# Mutating a minibinder against a bacterial DNA alkylation repair protein

The target was a bacterial DNA alkylation repair protein, possibly a single domain of it.

Target sequence: MQLEEVMQQLEKYGTEQNRKTFKNHGAKEPLFGVSFANLKLLKKKIKKNHDLANSLWETKNMDAMTLATMILDPKKLTSEQLNRWVQQVDYY

Starting minibinder: PSDEELKAKFEQILQLMKILASYLGPEALEIFESYAEQAKMVFEAQVEQGEGEKILKVIKKAMKEFARKLKKFFKKDDPEAKKLFEEVMKELQ

Modelled complex:
């Protein structure tokens, strides 16, 4: 699956009920509100795809970033890449 | 190592880093808490898939780099900060 297809599936799975719940727990926009069960369905189709994981994380969509953590390849992930994914302290 | 042992190791590292960040002040603590939340997302997702040992190795290396950047919050001649930092670095090895 390509990034555009995955983003369309994430949007399709999103619900307003989940958006409210996730925002109450600190999730930020952009956000579709995709349940963990539906993320698992997408993960089963995608399996491991490190390039797609990077693309998903770079969208900054909270559902896409969660999916990225599930489909990344830990053999290909570097500490530098992980630190780009998580917030950096460089400007502080 | 079991999933339980990997989780305990990860939490031990987070606790030591939190003690250091808390000592350094509220700005350092806020930056650490945001970092820790995202690192935990990656760790838990990969442990669930049986990749906990591999991902913890990458996270530990990334956390060494992060901990070194917290040194910008150190005051000149602060032996307590140095002590806490060395404890964190030991646990990351």
């Amino acid at each position: 699956m390509q990034l555009e297809e995955v983003m369309q599936q994430l949007e399709k799975y999103g619900t307003e009920q989940n958006r409210k719940t996730f925002k109450n727990h600190g999730a930020k926009e952009p956000l579709f509100g995709v349940s963990f069960a539906n993320l698992k369905l997408l993960k089963k189709k995608i399996k491991k795809n490190h390039d797609l994981a990077n693309s998903l994380w770079e969208t900054k969509n909270m559902d896409a970033m969660t999916l990225a953590t599930m489909i990344l390849d830990p053999k290909k992930l570097t500490s530098e890449q992980l630190n780009r994914w998580v917030q950096q302290v460089d400007y502080y | 190592p079991s999933d339980e042992e990997l989780k305990a190791k990860f939490e031990q590292i987070l606790q030591l880093m939190k003690i250091l960040a808390s000592y350094l002040g509220p700005e350092a603590l806020e930056i650490f808490e945001s970092y820790a939340e995202q690192a935990k997302m990656v760790f838990e997702a990969q442990v669930e898939q049986g990749e906990g040992e591999k991902i913890l190795k990458v996270i530990k290396k990334a956390m060494k780099e992060f901990a070194r950047k917290l040194k910008k919050f150190f005051k000149k001649d602060d032996p307590e900060a140095k002590k806490l930092f060395e404890e964190v670095m030991k646990e990351l090895q």

The site combined helices and loops. Binder helix 2 lay against target Thr69, Met70, Leu72, Leu82 and Val86, while helix 3 ran from the target's Pro74 loop to Ser79 and Asn83. Every structure and binding effect described here was computed rather than measured.

## Trial 1: K69W

K69W was predicted to leave the binder about as able to bind as the starting design, which remained the running best. Binder Lys69, on helix 3, had no lasting target contact, and tryptophan only grazed target Tyr91 and Tyr92, probably burying too little surface to matter.

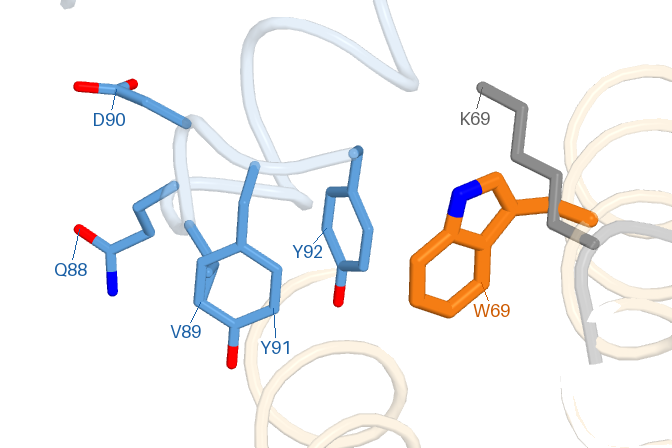
K69W, with the old side chain gray, the new one orange and target Gln88 through Tyr92 blue. The close-ups each come from a single predicted structure, whose polar contacts are dashed; the text counts only contacts that most of the models share.

## Trial 2: I55L

In the I55L variant, predicted recognition of the target was far poorer. Binder Ile55, on helix 3, had rested against target Pro74; with leucine, no reliable complex emerged. The two side chains differ in branching, suggesting that shape mattered beyond hydrophobicity.

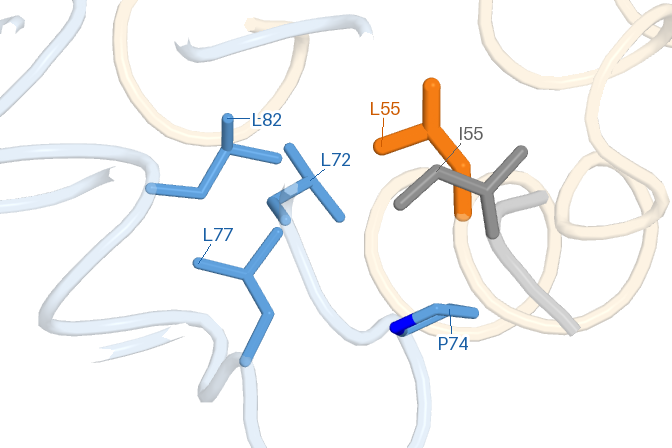
I55L overlaid on the earlier pose, with target Leu72, Pro74, Leu77 and Leu82.

## Trial 3: V42E/Q49M

Modelled with the target, V42E/Q49M seemed a much weaker binder. On binder helix 2, Val42 had touched target Leu82, and Gln49 had hydrogen-bonded to target Lys43 and the Met70 backbone. The variant could not be placed reliably. Either a charge beside leucine or the loss of the amide could have been responsible.

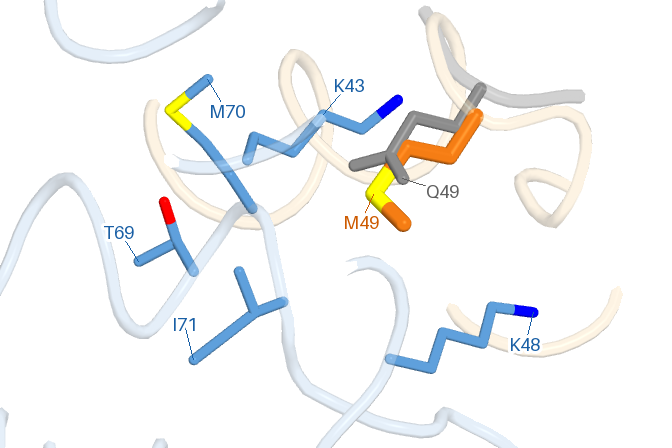
Q49M overlaid on the earlier pose, with target Lys43, Lys48 and Met70.

## Trial 4: E27M

Given E27M, the binder was expected to bind far worse. Binder Glu27, on helix 2, had no persistent target partner, so contacts did not explain why the variant lacked a credible pose.

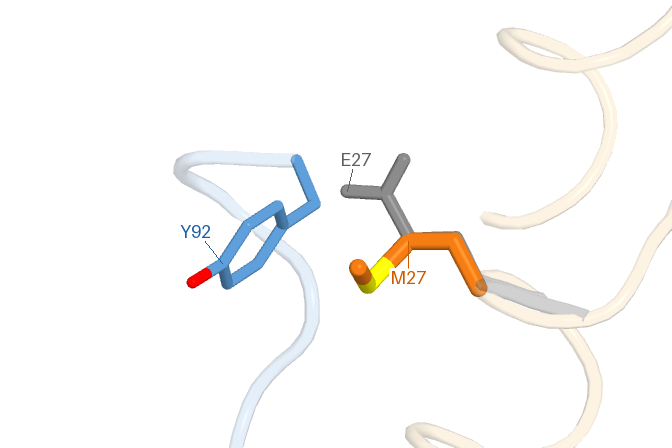
E27M overlaid on the earlier pose, with target Tyr92.

## Trial 5: V42E

Introducing V42E alone sharply decreased predicted affinity. The binder's placement became uncertain, plausibly because glutamate would have to shed water to take valine's place against target Leu82. This mutation could account for trial 3, leaving the effect of Q49M unknown.

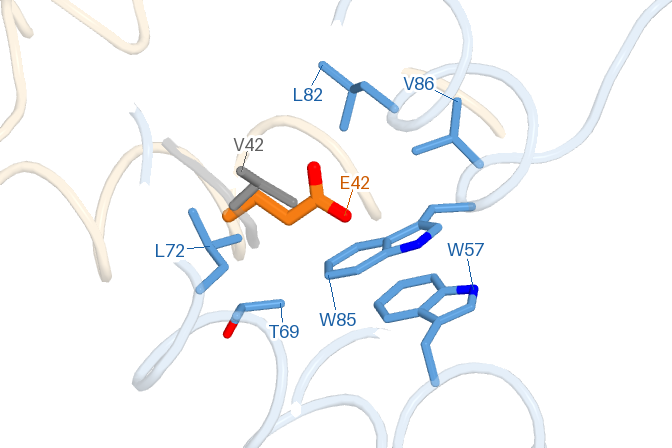
V42E overlaid on the earlier pose, with target Leu72, Leu82 and Trp85.

## Trial 6: A45G

A45G was predicted to leave the binder far better able to bind, and became the running best. Binder Ala45 had pressed against target Thr69 and Met70, which glycine only brushed. Binder Met41, Glu48 and Gln49 gained packing against target Met65, Phe36 and Met70, respectively, while binder Lys54 lost its packing with target Lys75. Removing the methyl group may have let helix 2 settle closer.

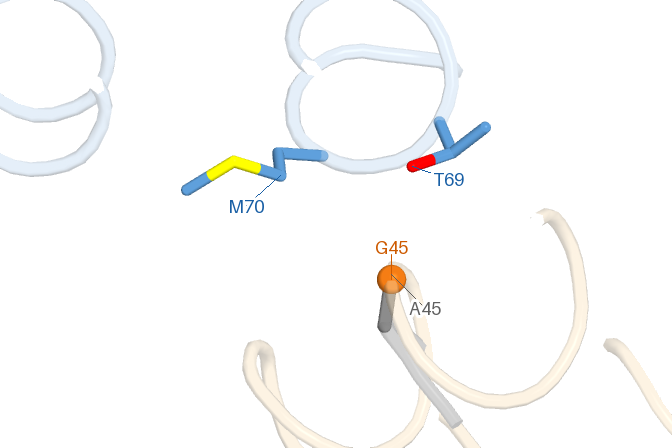
A45G with target Thr69 and Met70.

## Trial 7: A39L

With A39L, computed recognition was better, and the mutation was carried forward. Binder Ala39, on helix 2, had made no stable contact, whereas leucine reached target Leu82 and Val86. The longer side chain probably shielded more of this hydrophobic patch from water.

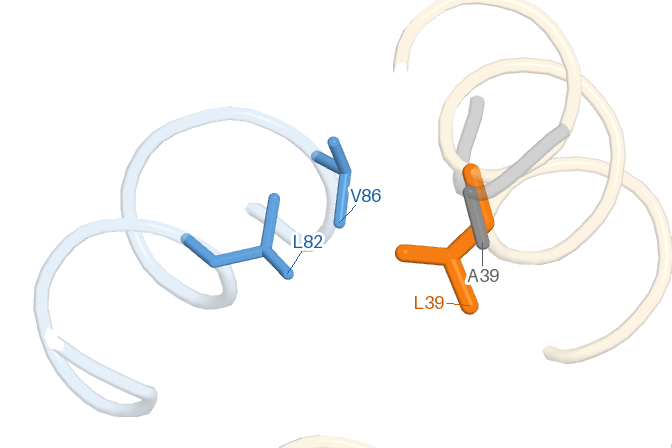
A39L with target Leu82 and Val86.

## Trial 8: L16K/Q38G

The modelled L16K/Q38G variant appeared a stronger binder and became the running best. Binder position 16, on helix 1, had no regular target contact before or after. Binder Gln38 had leaned on target Trp57 and Val86 and hydrogen-bonded to the latter's backbone; glycine merely skimmed Val86. A close approach of like charges, binder Glu65 and target Glu80, also disappeared. That relief may have helped, but neither mutation could be credited alone.

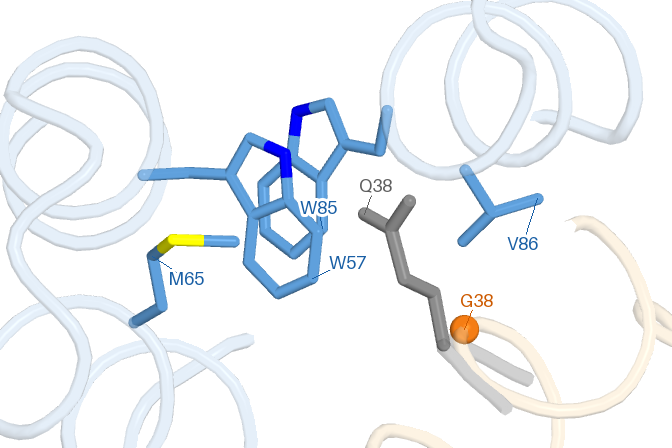
Q38G with target Trp57, Met65, Trp85 and Val86.

## Trial 9: E27Y/E65Y

With E27Y/E65Y, the binder was expected to bind much worse. Binder Glu27 had by now lightly touched target Tyr92, while binder Glu65, on helix 3, had hydrogen-bonded to target Ser79 and Asn83. No dependable pose remained. Losing those bonds was a plausible cause, but replacing Glu27 had already proved costly by itself.

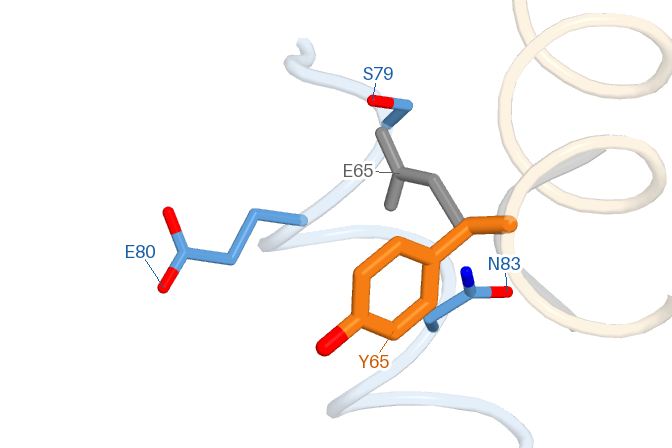
E65Y overlaid on the earlier pose, with target Ser79, Glu80 and Asn83.

## Trial 10: A62L

Introducing A62L greatly decreased predicted affinity. Binder Ala62, on helix 3, had nestled against target Ser79 and Leu82, its backbone hydrogen-bonded to Asn83. Leucine gave no convincing complex, perhaps because it crowded this close approach between helices.

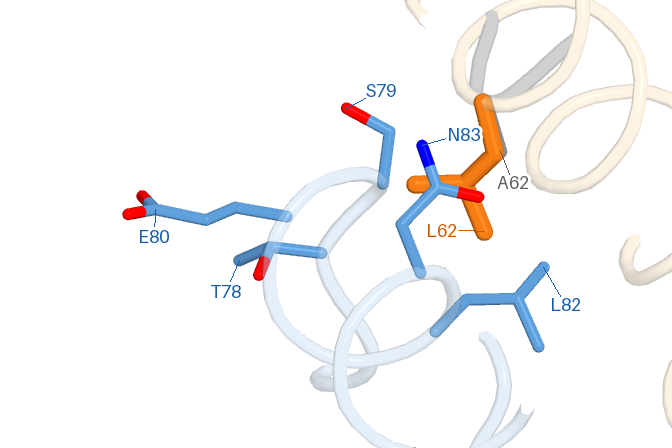
A62L overlaid on the earlier pose, with target Ser79, Leu82 and Asn83.

## Trial 11: E65L

E65L was predicted to leave the binder far less able to bind. The pose became unreliable, and leucine's side chain could not supply the hydrogen bonds binder Glu65 had made to target Ser79 and Asn83. These polar partners seemed to favor a carboxylate, consistent with trial 9.

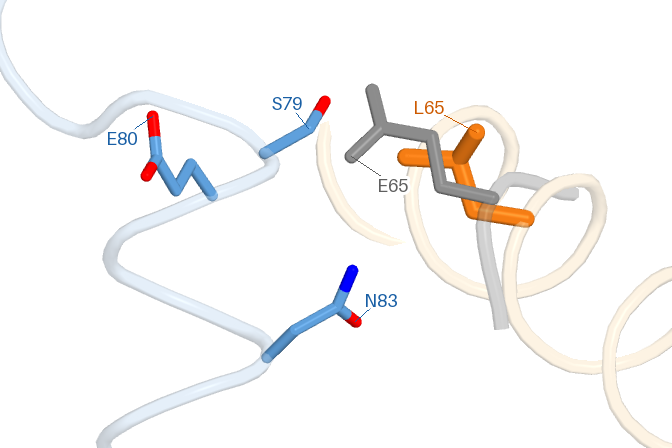
E65L with target Ser79, Glu80 and Asn83.

## Trial 12: M41L/Q46Y

In the M41L/Q46Y variant, computed recognition was far poorer. On binder helix 2, Met41 had covered target Trp57, Met65 and Thr66; leucine met Phe36 instead. Binder Gln46 had touched target Leu72 and hydrogen-bonded to the Thr69 backbone; tyrosine bonded to the Met70 and Leu72 backbones and reached Pro74. The pose shifted, and binder Glu48, Gln49 and Glu51 lost packing while Ile55 regained it. Either mutation might have unseated the helix.

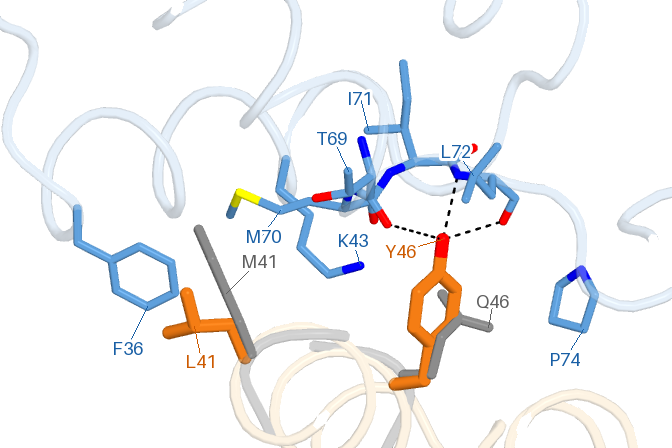
M41L/Q46Y with target Phe36, Met70, Leu72 and Pro74, the old binder overlaid on the new pose.

## Trial 13: G38A/A62G

Modelled in complex, G38A/A62G seemed a much weaker binder. Binder Ala38 made fuller contact with target Val86, but binder Gly62 lost target Leu82 and scarcely reached Ser79 and Asn83. The pose moved, costing binder Tyr35 and Lys61 their packing against target Asn83 and Ser79, respectively. Glycine may have left a gap or loosened helix 3, though neither mutation was tested alone.

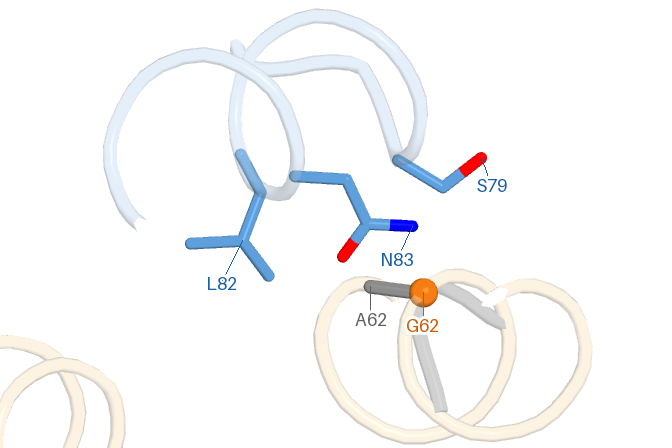
A62G with target Ser79, Leu82 and Asn83.

## Trial 14: A62Q

Given A62Q, the binder was expected to bind far worse. Glutamine hydrogen-bonded to target Ser79 and Asn83, and binder Gln46 gained a bond to the target's Leu72 backbone, but binder Glu65 lost its bond to Asn83. The longer side chain apparently competed for a partner that alanine had left accessible.

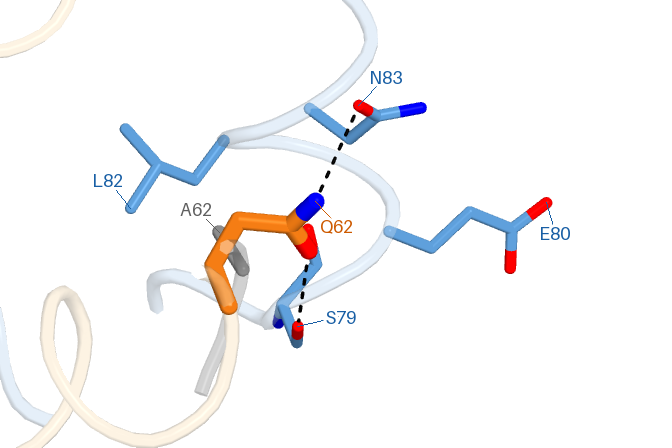
A62Q with target Ser79, Glu80, Leu82 and Asn83.

## Trial 15: V42F/Q46T

Introducing V42F/Q46T steeply lowered computed affinity. Binder Phe42 reached beyond valine's partner, target Leu82, to Thr69, Leu72, Leu77 and Trp85, while binder Thr46 lacked glutamine's bond to the Thr69 backbone. Binder Met41, Glu48 and Gln49 gained contacts, but Leu39 and Gln49 lost packing against target Val86 and Lys43, respectively. The ring's bulk or the missing bond may have outweighed the added contact.

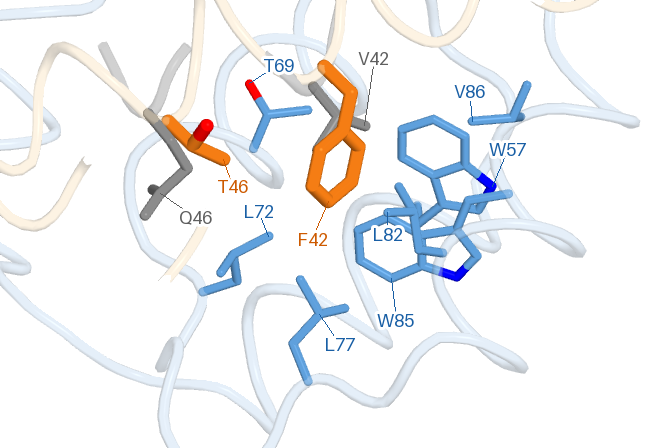
V42F/Q46T with target Thr69, Leu72, Leu77, Leu82 and Trp85.

## Trial 16: F66G

F66G was predicted to leave the binder much less able to bind. Binder Phe66 had only grazed target Asn83 and Gln87, yet removing its ring also cost binder Glu65 the hydrogen bond to target Ser79. Phenylalanine may have braced helix 3 in a way flexible glycine could not.

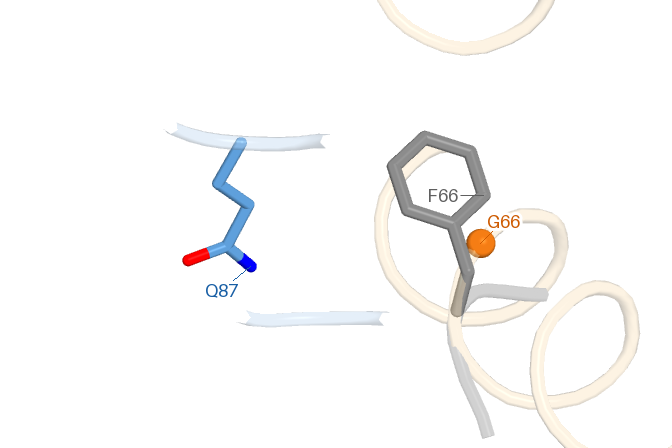
F66G with target Gln87.

## Trial 17: I59L

In the I59L variant, predicted recognition was poorer. Both side chains at this helix 3 position lay against target Leu82, so the contacts did not explain the difference.

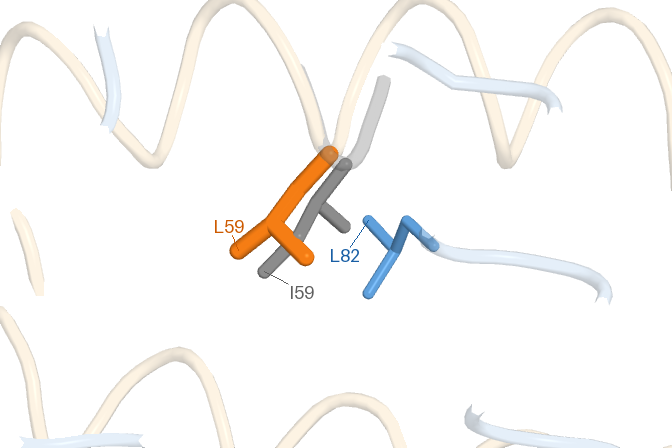
I59L with target Leu82.

## Trial 18: A62Y

The modelled A62Y variant appeared a far weaker binder. Tyrosine kept alanine's partners, target Ser79, Leu82 and Asn83. However, binder Tyr35 lost its hydrogen bond and packing with Asn83, and binder Ile59 lost Leu82, suggesting that the ring displaced its neighbors.

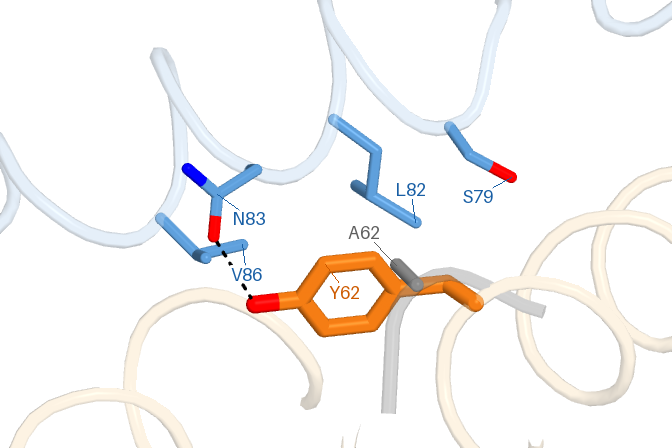
A62Y with target Ser79, Leu82, Asn83 and Val86.

## Trial 19: Q46N/F66M

With Q46N/F66M, the binder was expected to bind far worse. It adopted a different pose in which neither new residue held the target. Asparagine may have been too short to reach target Thr69 and Leu72 as glutamine had, or methionine may have supported helix 3 less well than phenylalanine.

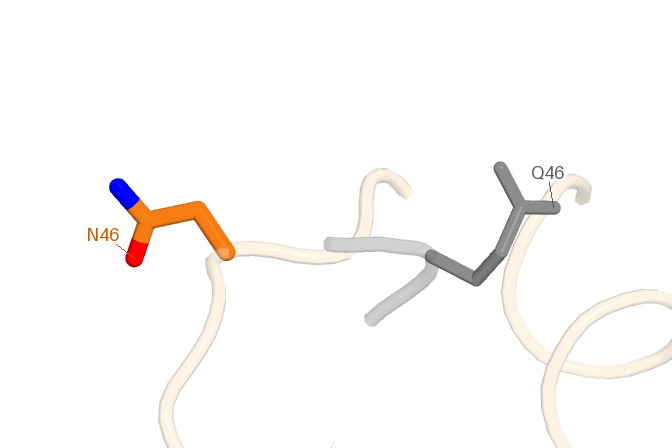
Q46N, with the old binder overlaid on the new pose and no target residue near enough to draw.

## The overall best design

The best design came from trial 8 and carried L16K/Q38G/A39L/A45G. It was predicted to bind far better than the starting design, with a confidently modelled interface.

Final sequence: PSDEELKAKFEQILQKMKILASYLGPEALEIFESYAEGLKMVFEGQVEQGEGEKILKVIKKAMKEFARKLKKFFKKDDPEAKKLFEEVMKELQ

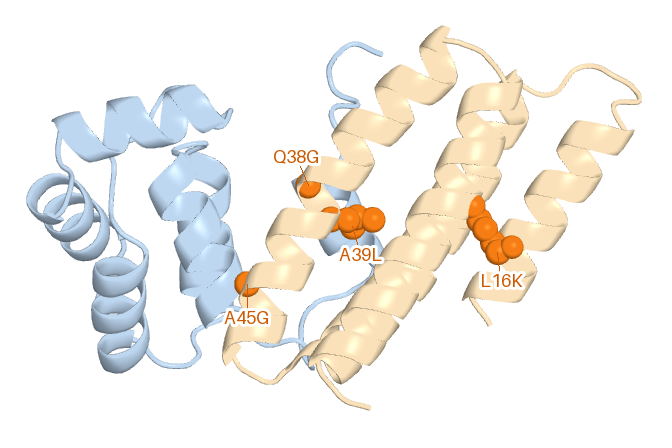
The final complex, with the target pale blue, the binder pale orange and the mutated side chains as orange spheres.

## What this target wants from a binder

The predictions favored aliphatic side chains around target Leu82 and Val86, supplied by binder Leu39, Val42 and Ile59. Small residues suited the close approaches: binder Gly45 opposite target Thr69 and Met70, and binder Ala62 opposite target Ser79 and Leu82. Binder Lys16 and Gly38 were supported only as a pair.

Hydrogen bonds bordered this patch, from binder Glu65 to target Ser79 and Asn83, binder Tyr35 to target Asn83, and binder Gln46 to the target's Thr69 backbone. Binder Met41 covered target Trp57 and Met65, while binder Glu48 and Glu51 formed salt bridges with target Lys40 and Lys48, respectively.

On the binder, the predictions disfavored a negative charge at 42, side chains larger than alanine at 62, loss of the carboxylate at 65, and leucine in place of Ile55 or Ile59. They also favored keeping Glu27 and Phe66, despite their marginal contact. Added bulk was favored where it reached hydrophobic surface without costing existing interactions.